Reading the interface between a minibinder and a PAS/PAC sensor protein

A lone tryptophan, set on a strand among leucines, phenylalanines and charged side chains, is the most distinctive residue of this binding site. It belongs to the target, a putative PAS/PAC sensor protein from Synechococcales. The binder is a 68-residue miniprotein with two helices. All structures and outcomes here are computed predictions, so experiments might tell a different story.

Target sequence: MADLDSEKVTIDQLRGTALPFLRADQEGIVVEINEAFQQVYGWLPDDILGRSLGLILPTFFKDAHHLGFSRFRITEGVGSEVLNHPLKLKTVCKDLREVESEHFIVAEREGSTWSFAATLTPLE

Starting binder sequence: PSLEEMLEFAEGDFERMVKEYIENKGKMSPEERERILDDIEQAMGIVLVLFEMVGLKEEEEREQRLNQ

The predicted pose of the binder on its target:
Amino acid sequence: MADLDSEKVTIDQLRGTALPFLRADQEGIVVEINEAFQQVYGWLPDDILGRSLGLILPTFFKDAHHLGFSRFRITEGVGSEVLNHPLKLKTVCKDLREVESEHFIVAEREGSTWSFAATLTPLE
Amino acid sequence: PSLEEMLEFAEGDFERMVKEYIENKGKMSPEERERILDDIEQAMGIVLVLFEMVGLKEEEEREQRLNQ
Repeated sequence: MADLDSEKVTIDQLRGTALPFLRADQEGIVVEINEAFQQVYGWLPDDILGRSLGLILPTFFKDAHHLGFSRFRITEGVGSEVLNHPLKLKTVCKDLREVESEHFIVAEREGSTWSFAATLTPLE
Repeated sequence: PSLEEMLEFAEGDFERMVKEYIENKGKMSPEERERILDDIEQAMGIVLVLFEMVGLKEEEEREQRLNQ
């Protein structure tokens, strides 16, 4: 029975949009992209299927200055503002350009594992 | 890299960026502060997404052990 208090967007609903779309398994391996994703970000299926979704995430390496900063504050916000919520994140293209994008990320249980999916919309 | 490895990298990036900002914000223009805070927010978003993904995976694995 569907949870009537749950208004979560499903993976099928995201797949049904015209927006760039990516899905990954619970290990973070890309298992599905659509044509819009390929056109906007330049990744072909042969380039990215079976590969880590880390390929599309930027890194912000700089010289080390460490705070021992509280990870507890980061984790206190988890789950309420990152899934089923638009996030502004840069997406790395096949040609290594970083494109400011709106990510809308969902997770669904698929049998005994999780599946992750997102739409990605470039921002100007 | 695995989800857990990606999370470790993202956490390191976030921690370094926050530390650098705190140490140097007094020398920054308002425009530079805004730009760097935007980058920190994006790094935090990456950490939070990866943390949630790893957490969901770990919770599922724990539930499977309890059902054995």

At the start, the binder's first helix meets target residues that include Glu27, Phe60, His66 and Ile74. Its second helix runs from the target's Lys88 and Lys90, across Ile105 and Phe116, to Trp114 and Arg109. Each variant is made from the reference, meaning the best design so far, and compared with it. The starting binder is the first reference.

Q: Where does the variant with binder Lys57 to His stand against the reference in predicted binding?

A: Far behind. Lys57 lies against the target's Gln26 and Glu27 and forms a salt bridge with the latter. The histidine variant cannot be placed reliably on the target. Histidine is shorter and mostly uncharged at neutral pH, so losing the charge pair is a plausible cause. Lys57 stays.

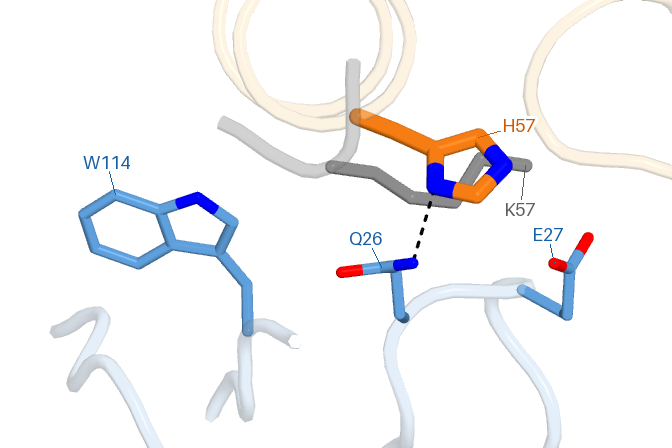
Binder Lys57 to His, with the old side chain in gray, the new one in orange and target residues Gln26, Glu27 and Trp114 in blue. Only one of the repeated predictions is pictured each time, with dashes for its possible hydrogen bonds; only those that persist from model to model count as bonds in the text.

Q: What is the predicted verdict on binder Leu3 to Asn together with Ile46 to Tyr?

A: Unfavorable, with much weaker binding expected. Leu3 rests on the target's Glu27 and Gly28, and Ile46 on its Pro58, whereas the variant has no dependable bound arrangement. Asparagine gives up nonpolar surface, and tyrosine may be too bulky for the space that isoleucine fills. Either could be responsible, and neither is kept.

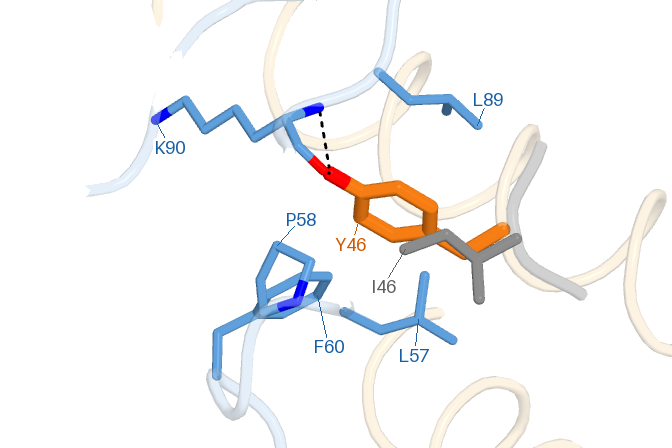
Binder Ile46 to Tyr, with target Leu57, Pro58, Phe60, Leu89 and Lys90.

Q: Would binder Met53 to Glu be expected to bind better or worse than the reference?

A: Much worse. Met53 sits against the ring of target Phe116, and with glutamate the binder's placement becomes uncertain. Burying a charge against a nonpolar surface is costly, which probably explains the drop. The reference is unchanged.

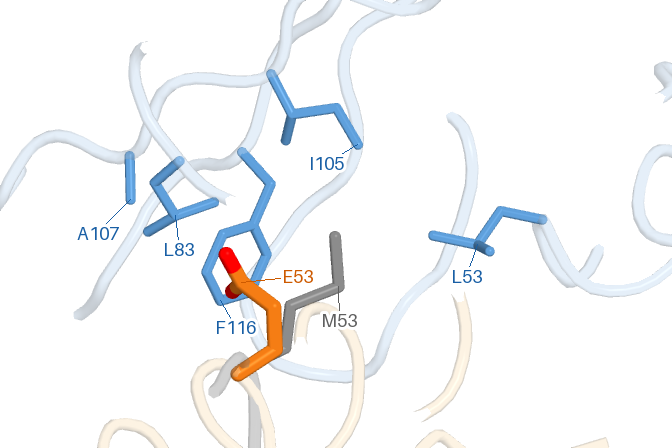
Binder Met53 to Glu, laid onto the earlier design's pose, with target Leu53, Leu83, Ile105 and Phe116.

Q: Where does binder Met53 to Ile place relative to the reference in modelled binding?

A: Behind it, by a smaller margin than glutamate. Again there is no trustworthy structure to show what becomes of the contact with target Phe116. Isoleucine is nonpolar, but it branches near the backbone and may adapt less easily than methionine in this particular design. Met53 remains.

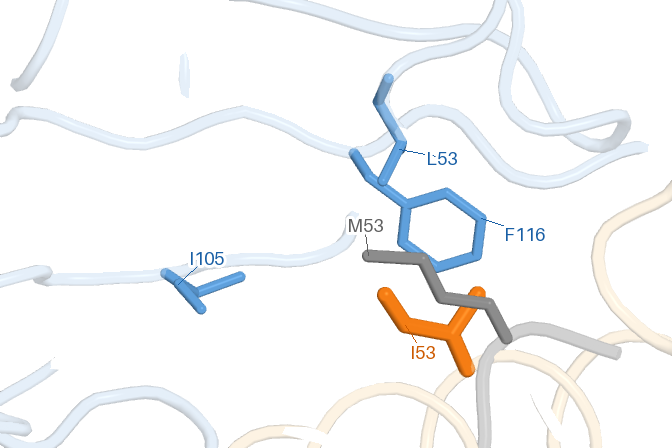
Binder Met53 to Ile, with target Leu53, Ile105 and Phe116.

Q: What is the computed verdict on binder Phe14 to Tyr with Arg16 to Gly?

A: Favorable, with stronger binding predicted. Tyr14 rests on target Ile74 just as the phenylalanine does. Arg16 leans on target His66, while Gly16 only grazes His66 and Gly68. The binder also shifts: its Met6 and Phe9 gain contact with target Phe60, and Phe9 with Thr59. In exchange, Met6 leaves target Gly54, and binder Pro1 and Asp13 lose their respective hydrogen bonds to target Ser52 and the Phe60 backbone.

The new seating may supply the gain, though it cannot be credited to either replacement alone. Both pass into the new reference.

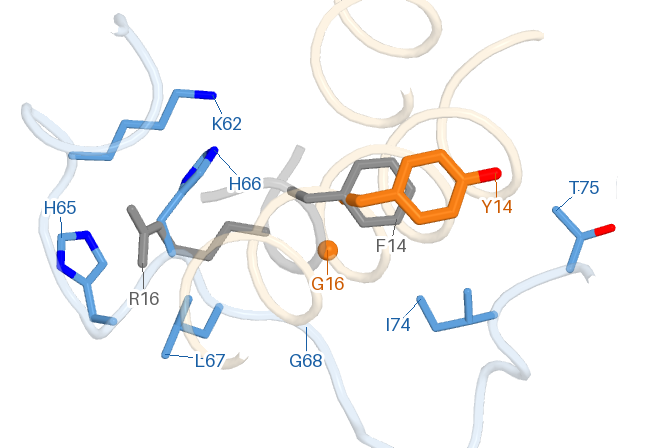
Binder Phe14 to Tyr and Arg16 to Gly, with target Lys62, His66, Gly68 and Ile74.

Q: Is binder Gln42 to Asn predicted to bind better or worse than the reference?

A: Better. Gln42 touches target Leu89 and hydrogen bonds to Glu100 and the backbone of Lys90. Asn42 keeps only the backbone bond from that set and settles against Lys90 itself. Elsewhere, binder Glu11 leaves target Ile74. The shorter amide may make its bond with less strain or less loss of freedom, although the contacts alone do not show why it wins. Asn42 is carried forward.

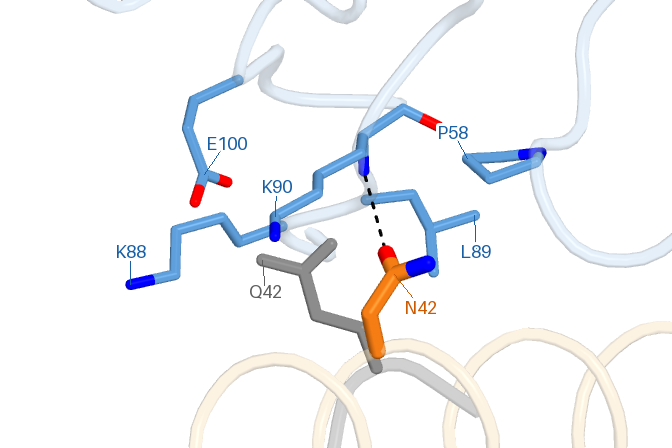
Binder Gln42 to Asn, with target Lys88, Leu89, Lys90 and Glu100.

Q: Where do the predictions put the variant with binder Glu52 to Pro and Glu60 to Leu?

A: Far behind the reference. Glu52 contacts target Val82 and Leu83, while proline reaches only Leu83. Leu60 stays against target Arg109 and Trp114 and trades Ser112 for Thr113, but cannot keep glutamate's salt bridge to Arg109. Proline is a natural suspect, since it lacks the backbone hydrogen needed within a helix, but the two effects are not separated. Both replacements are dropped.

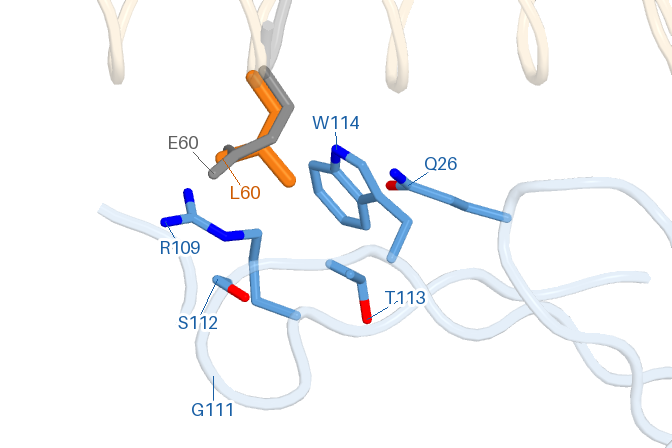
Binder Glu60 to Leu, with target Arg109, Ser112, Thr113 and Trp114.

Q: What is the verdict on binder Ala10 to Tyr combined with Met53 to Asn?

A: Unfavorable, with far weaker predicted binding. Ala10 just brushes target Thr59 and Phe60, and Met53 lies on target Phe116. The variant yields no convincing complex. A polar side chain at position 53 may be a poor match here, as glutamate suggests, and the large tyrosine could add crowding. Neither is retained.

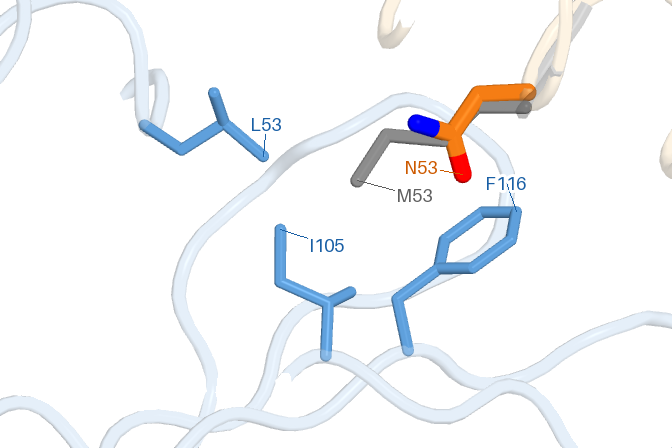
Binder Met53 to Asn, laid onto the earlier design's pose, with target Leu53, Ile105 and Phe116.

Q: Would binder Gly16 to Arg with Gly45 to Ala be expected to bind better or worse than the reference?

A: Worse. The restored arginine regains its contact with target His66, but brings a positive charge close to target Lys62. Ala45, like the glycine, only skims the target strand around Leu87 and Leu89. Repulsion at position 16 would fit the earlier gain when arginine is removed, although neither variant isolates it. Both glycines stay.

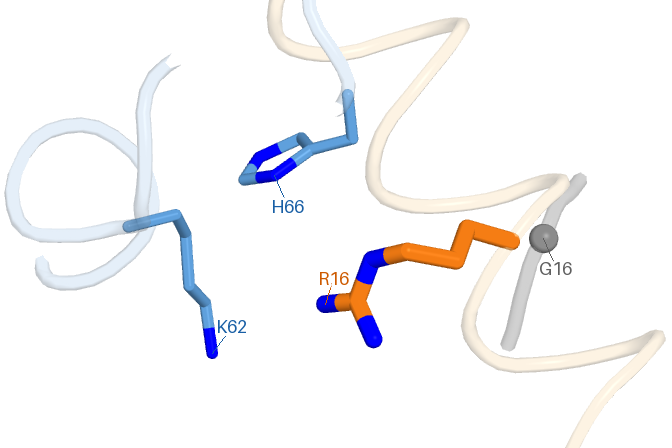
Binder Gly16 to Arg, with target Lys62 and His66.

Q: Where does binder Glu60 to Ser stand in computed binding?

A: Ahead of the reference. Glu60 lies against target Arg109, Ser112 and Trp114 and pairs with the arginine's charge. Serine gives these up for a hydrogen bond to target Gln26. Binder Glu15 gains a hydrogen bond to target Ser70, and binder Leu56 and Gln64 reach target Phe116 and Ser112 respectively, while binder Met6 leaves target Leu53.

A small side chain may let the helix settle more snugly, which would show how a salt bridge can be worth giving up. Ser60 joins the reference.

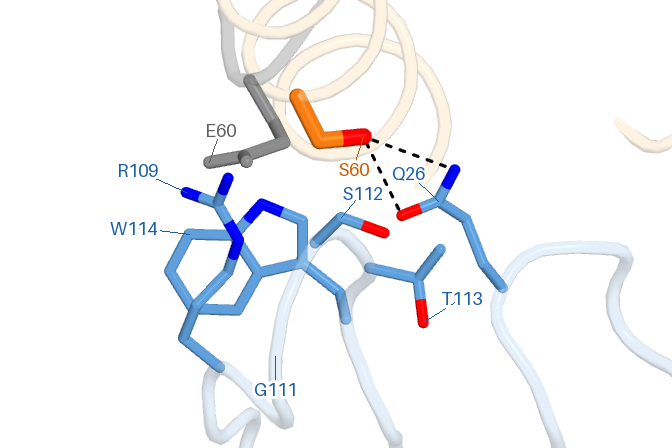
Binder Glu60 to Ser, with target Gln26, Arg109, Ser112 and Trp114.

Q: What do the predictions make of binder Leu3 to Arg with Gly45 to Ser?

A: Unfavorable, with much weaker binding expected. Leu3's contacts with target Glu27 and Gly28 disappear, and arginine finds no lasting partner despite that glutamate's opposite charge. Ser45, like glycine, hardly meets target Leu89. The binder moves: its Met6 leaves target Phe60 and its Phe9 and Asp13 leave Thr59, while its Asp13 and Ala43 meet Phe60 and its Asn42 meets Leu89. Losing the leucine may unseat the first helix, though serine could contribute. The reference holds.

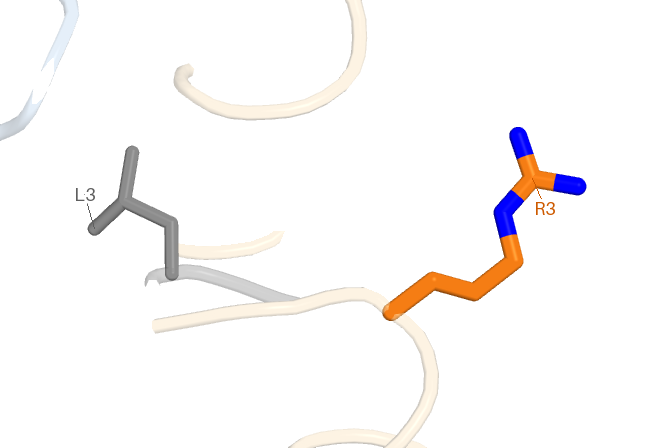
Binder Leu3 to Arg, with the old binder laid onto the new pose and no target residue close enough to draw.

Q: In the present reference, is binder Met53 to Ile predicted to bind better or worse?

A: Neither; about the same. Isoleucine takes over methionine's contact with target Phe116. Binder Phe9 picks up target Ala64, and binder Lys57 loses its packing against target Glu27. The same replacement sets back the starting binder, so its effect seems to depend on the surrounding design. Met53 is kept.

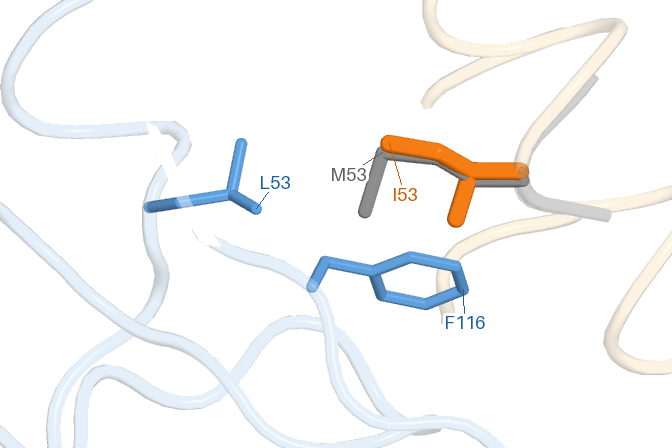
Binder Met53 to Ile, with target Leu53 and Phe116.

Q: Where does the variant with binder Lys27 to Arg and Gly45 to Leu fall in predicted binding?

A: Level with the reference. Neither side chain at binder position 27 engages the target consistently. Leu45 sits against target Leu89, which glycine scarcely reaches. Binder Met6 and Phe9 gain contacts with target Leu53 and Ala64, but binder Met44 and Ile46 lose theirs with target Ile74 and Thr59. The gains and losses may cancel, and neither replacement is adopted.

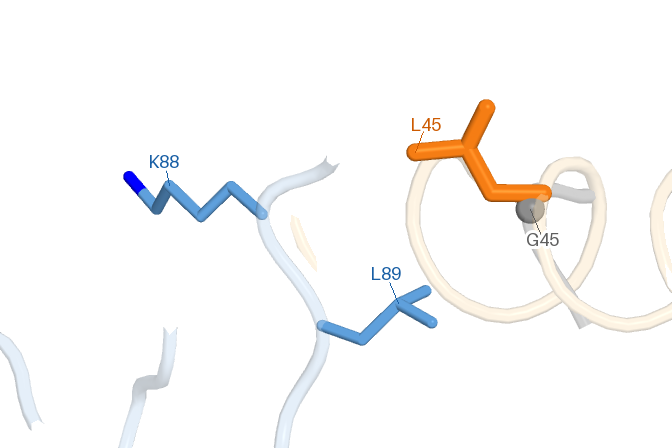
Binder Gly45 to Leu, with target Lys88 and Leu89.

Q: What is the verdict on binder Phe51 to Ser?

A: Indifferent, with no real change in predicted binding. Neither residue has a stable partner on the target, which probably explains why so large a ring is dispensable. The links from binder Glu15 to target Ser70 and from binder Ile46 to target Thr59 lapse without evident cost. Phe51 stays.

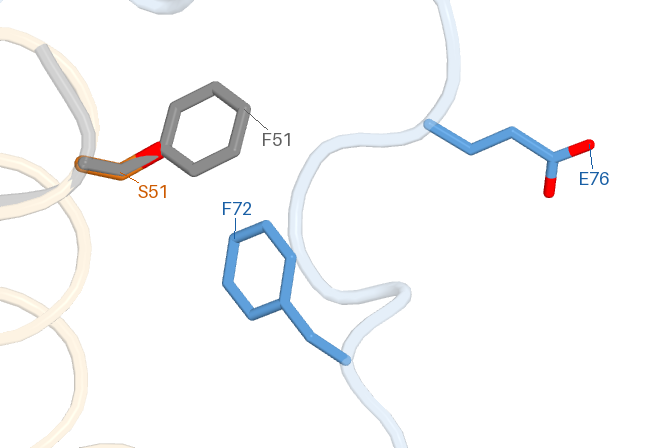
Binder Phe51 to Ser, with target Phe72 and Glu76.

Q: Would binder Glu20 to Leu with Glu59 to Arg be expected to bind better or worse than the reference?

A: Much worse. Glu20 hydrogen bonds to target His66, and leucine puts no steady contact in its place. Position 59 only grazes target Trp114 either way. Binder Asp13 also loses its salt bridge to target Lys62, and binder Ile46 and Leu56 part from target Thr59 and Phe116. New contacts from binder Pro1 and Met6 to target Ser52 and Leu53 evidently do not compensate. The lost polar links may be the cause, though the charge reversal could also matter. Both glutamates remain.

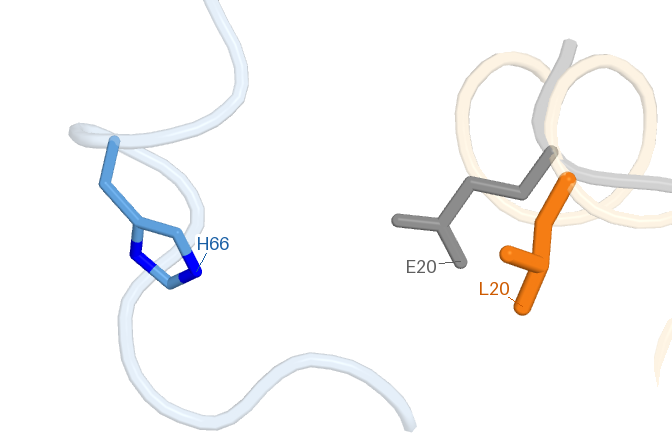
Binder Glu20 to Leu, with target His66.

Q: Where does the variant with binder Leu3 to Ser and Glu11 to Asn stand in modelled binding?

A: Behind the reference. Ser3 still touches target Glu27 and adds hydrogen bonds to it and to the Gln26 backbone, but loses leucine's contact with Gly28. Asn11 rests on target Ile74, whereas Glu11 merely brushes target Ser70, and binder Gln64 gains a hydrogen bond to target Ser112. These contacts do not readily explain the decline. Perhaps bonds that compete with water are a poor substitute for leucine's nonpolar surface. Neither replacement is kept.

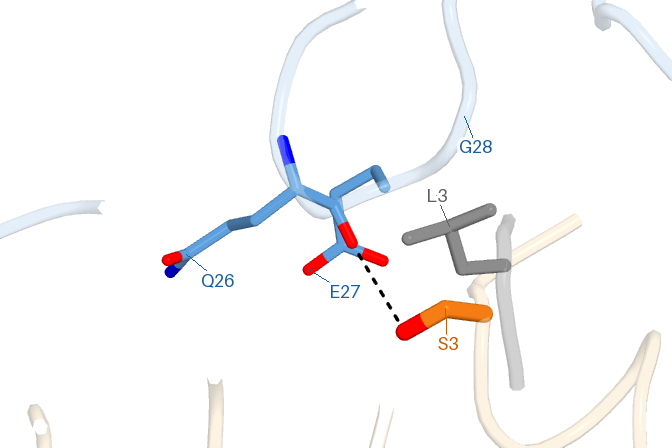
Binder Leu3 to Ser, with target Gln26, Glu27 and Gly28.

The best design overall carries Phe14 to Tyr, Arg16 to Gly, Gln42 to Asn and Glu60 to Ser. It is predicted to bind far better than the start, and its interface is modelled with confidence.

Final binder sequence: PSLEEMLEFAEGDYEGMVKEYIENKGKMSPEERERILDDIENAMGIVLVLFEMVGLKEESEREQRLNQ

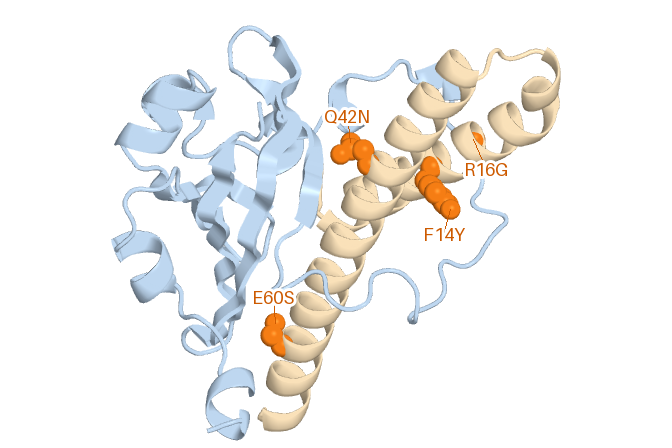
The final complex, with the target in pale blue, the binder in pale orange and the side chains that differ from the start as orange spheres.

For this target, the predictions favor a nonpolar binding face edged with polar partners. Binder position 53 calls for a hydrophobic side chain against target Phe116, with methionine more dependable than isoleucine. Along the same interface, binder Leu56 meets target Trp114, binder Met6, Phe9 and Leu50 gather around target Phe60, and binder Tyr14 rests on target Ile74. Paired replacements also suggest keeping binder Leu3 and Ile46.

At the edges, the predictions favor binder Lys57 opposite target Glu27, the short amide of Asn42 at the target's Lys90 backbone, and the small Ser60 beside target Gln26. Less directly, they support glycine at binder position 16 and Glu20 beside target His66, while binder positions 27, 45 and 51 show some tolerance. They argue against histidine at binder position 57 and glutamate at 53. From paired replacements, they also caution against polar residues at 3 and 53, a positive charge near target Lys62, and proline within the second helix.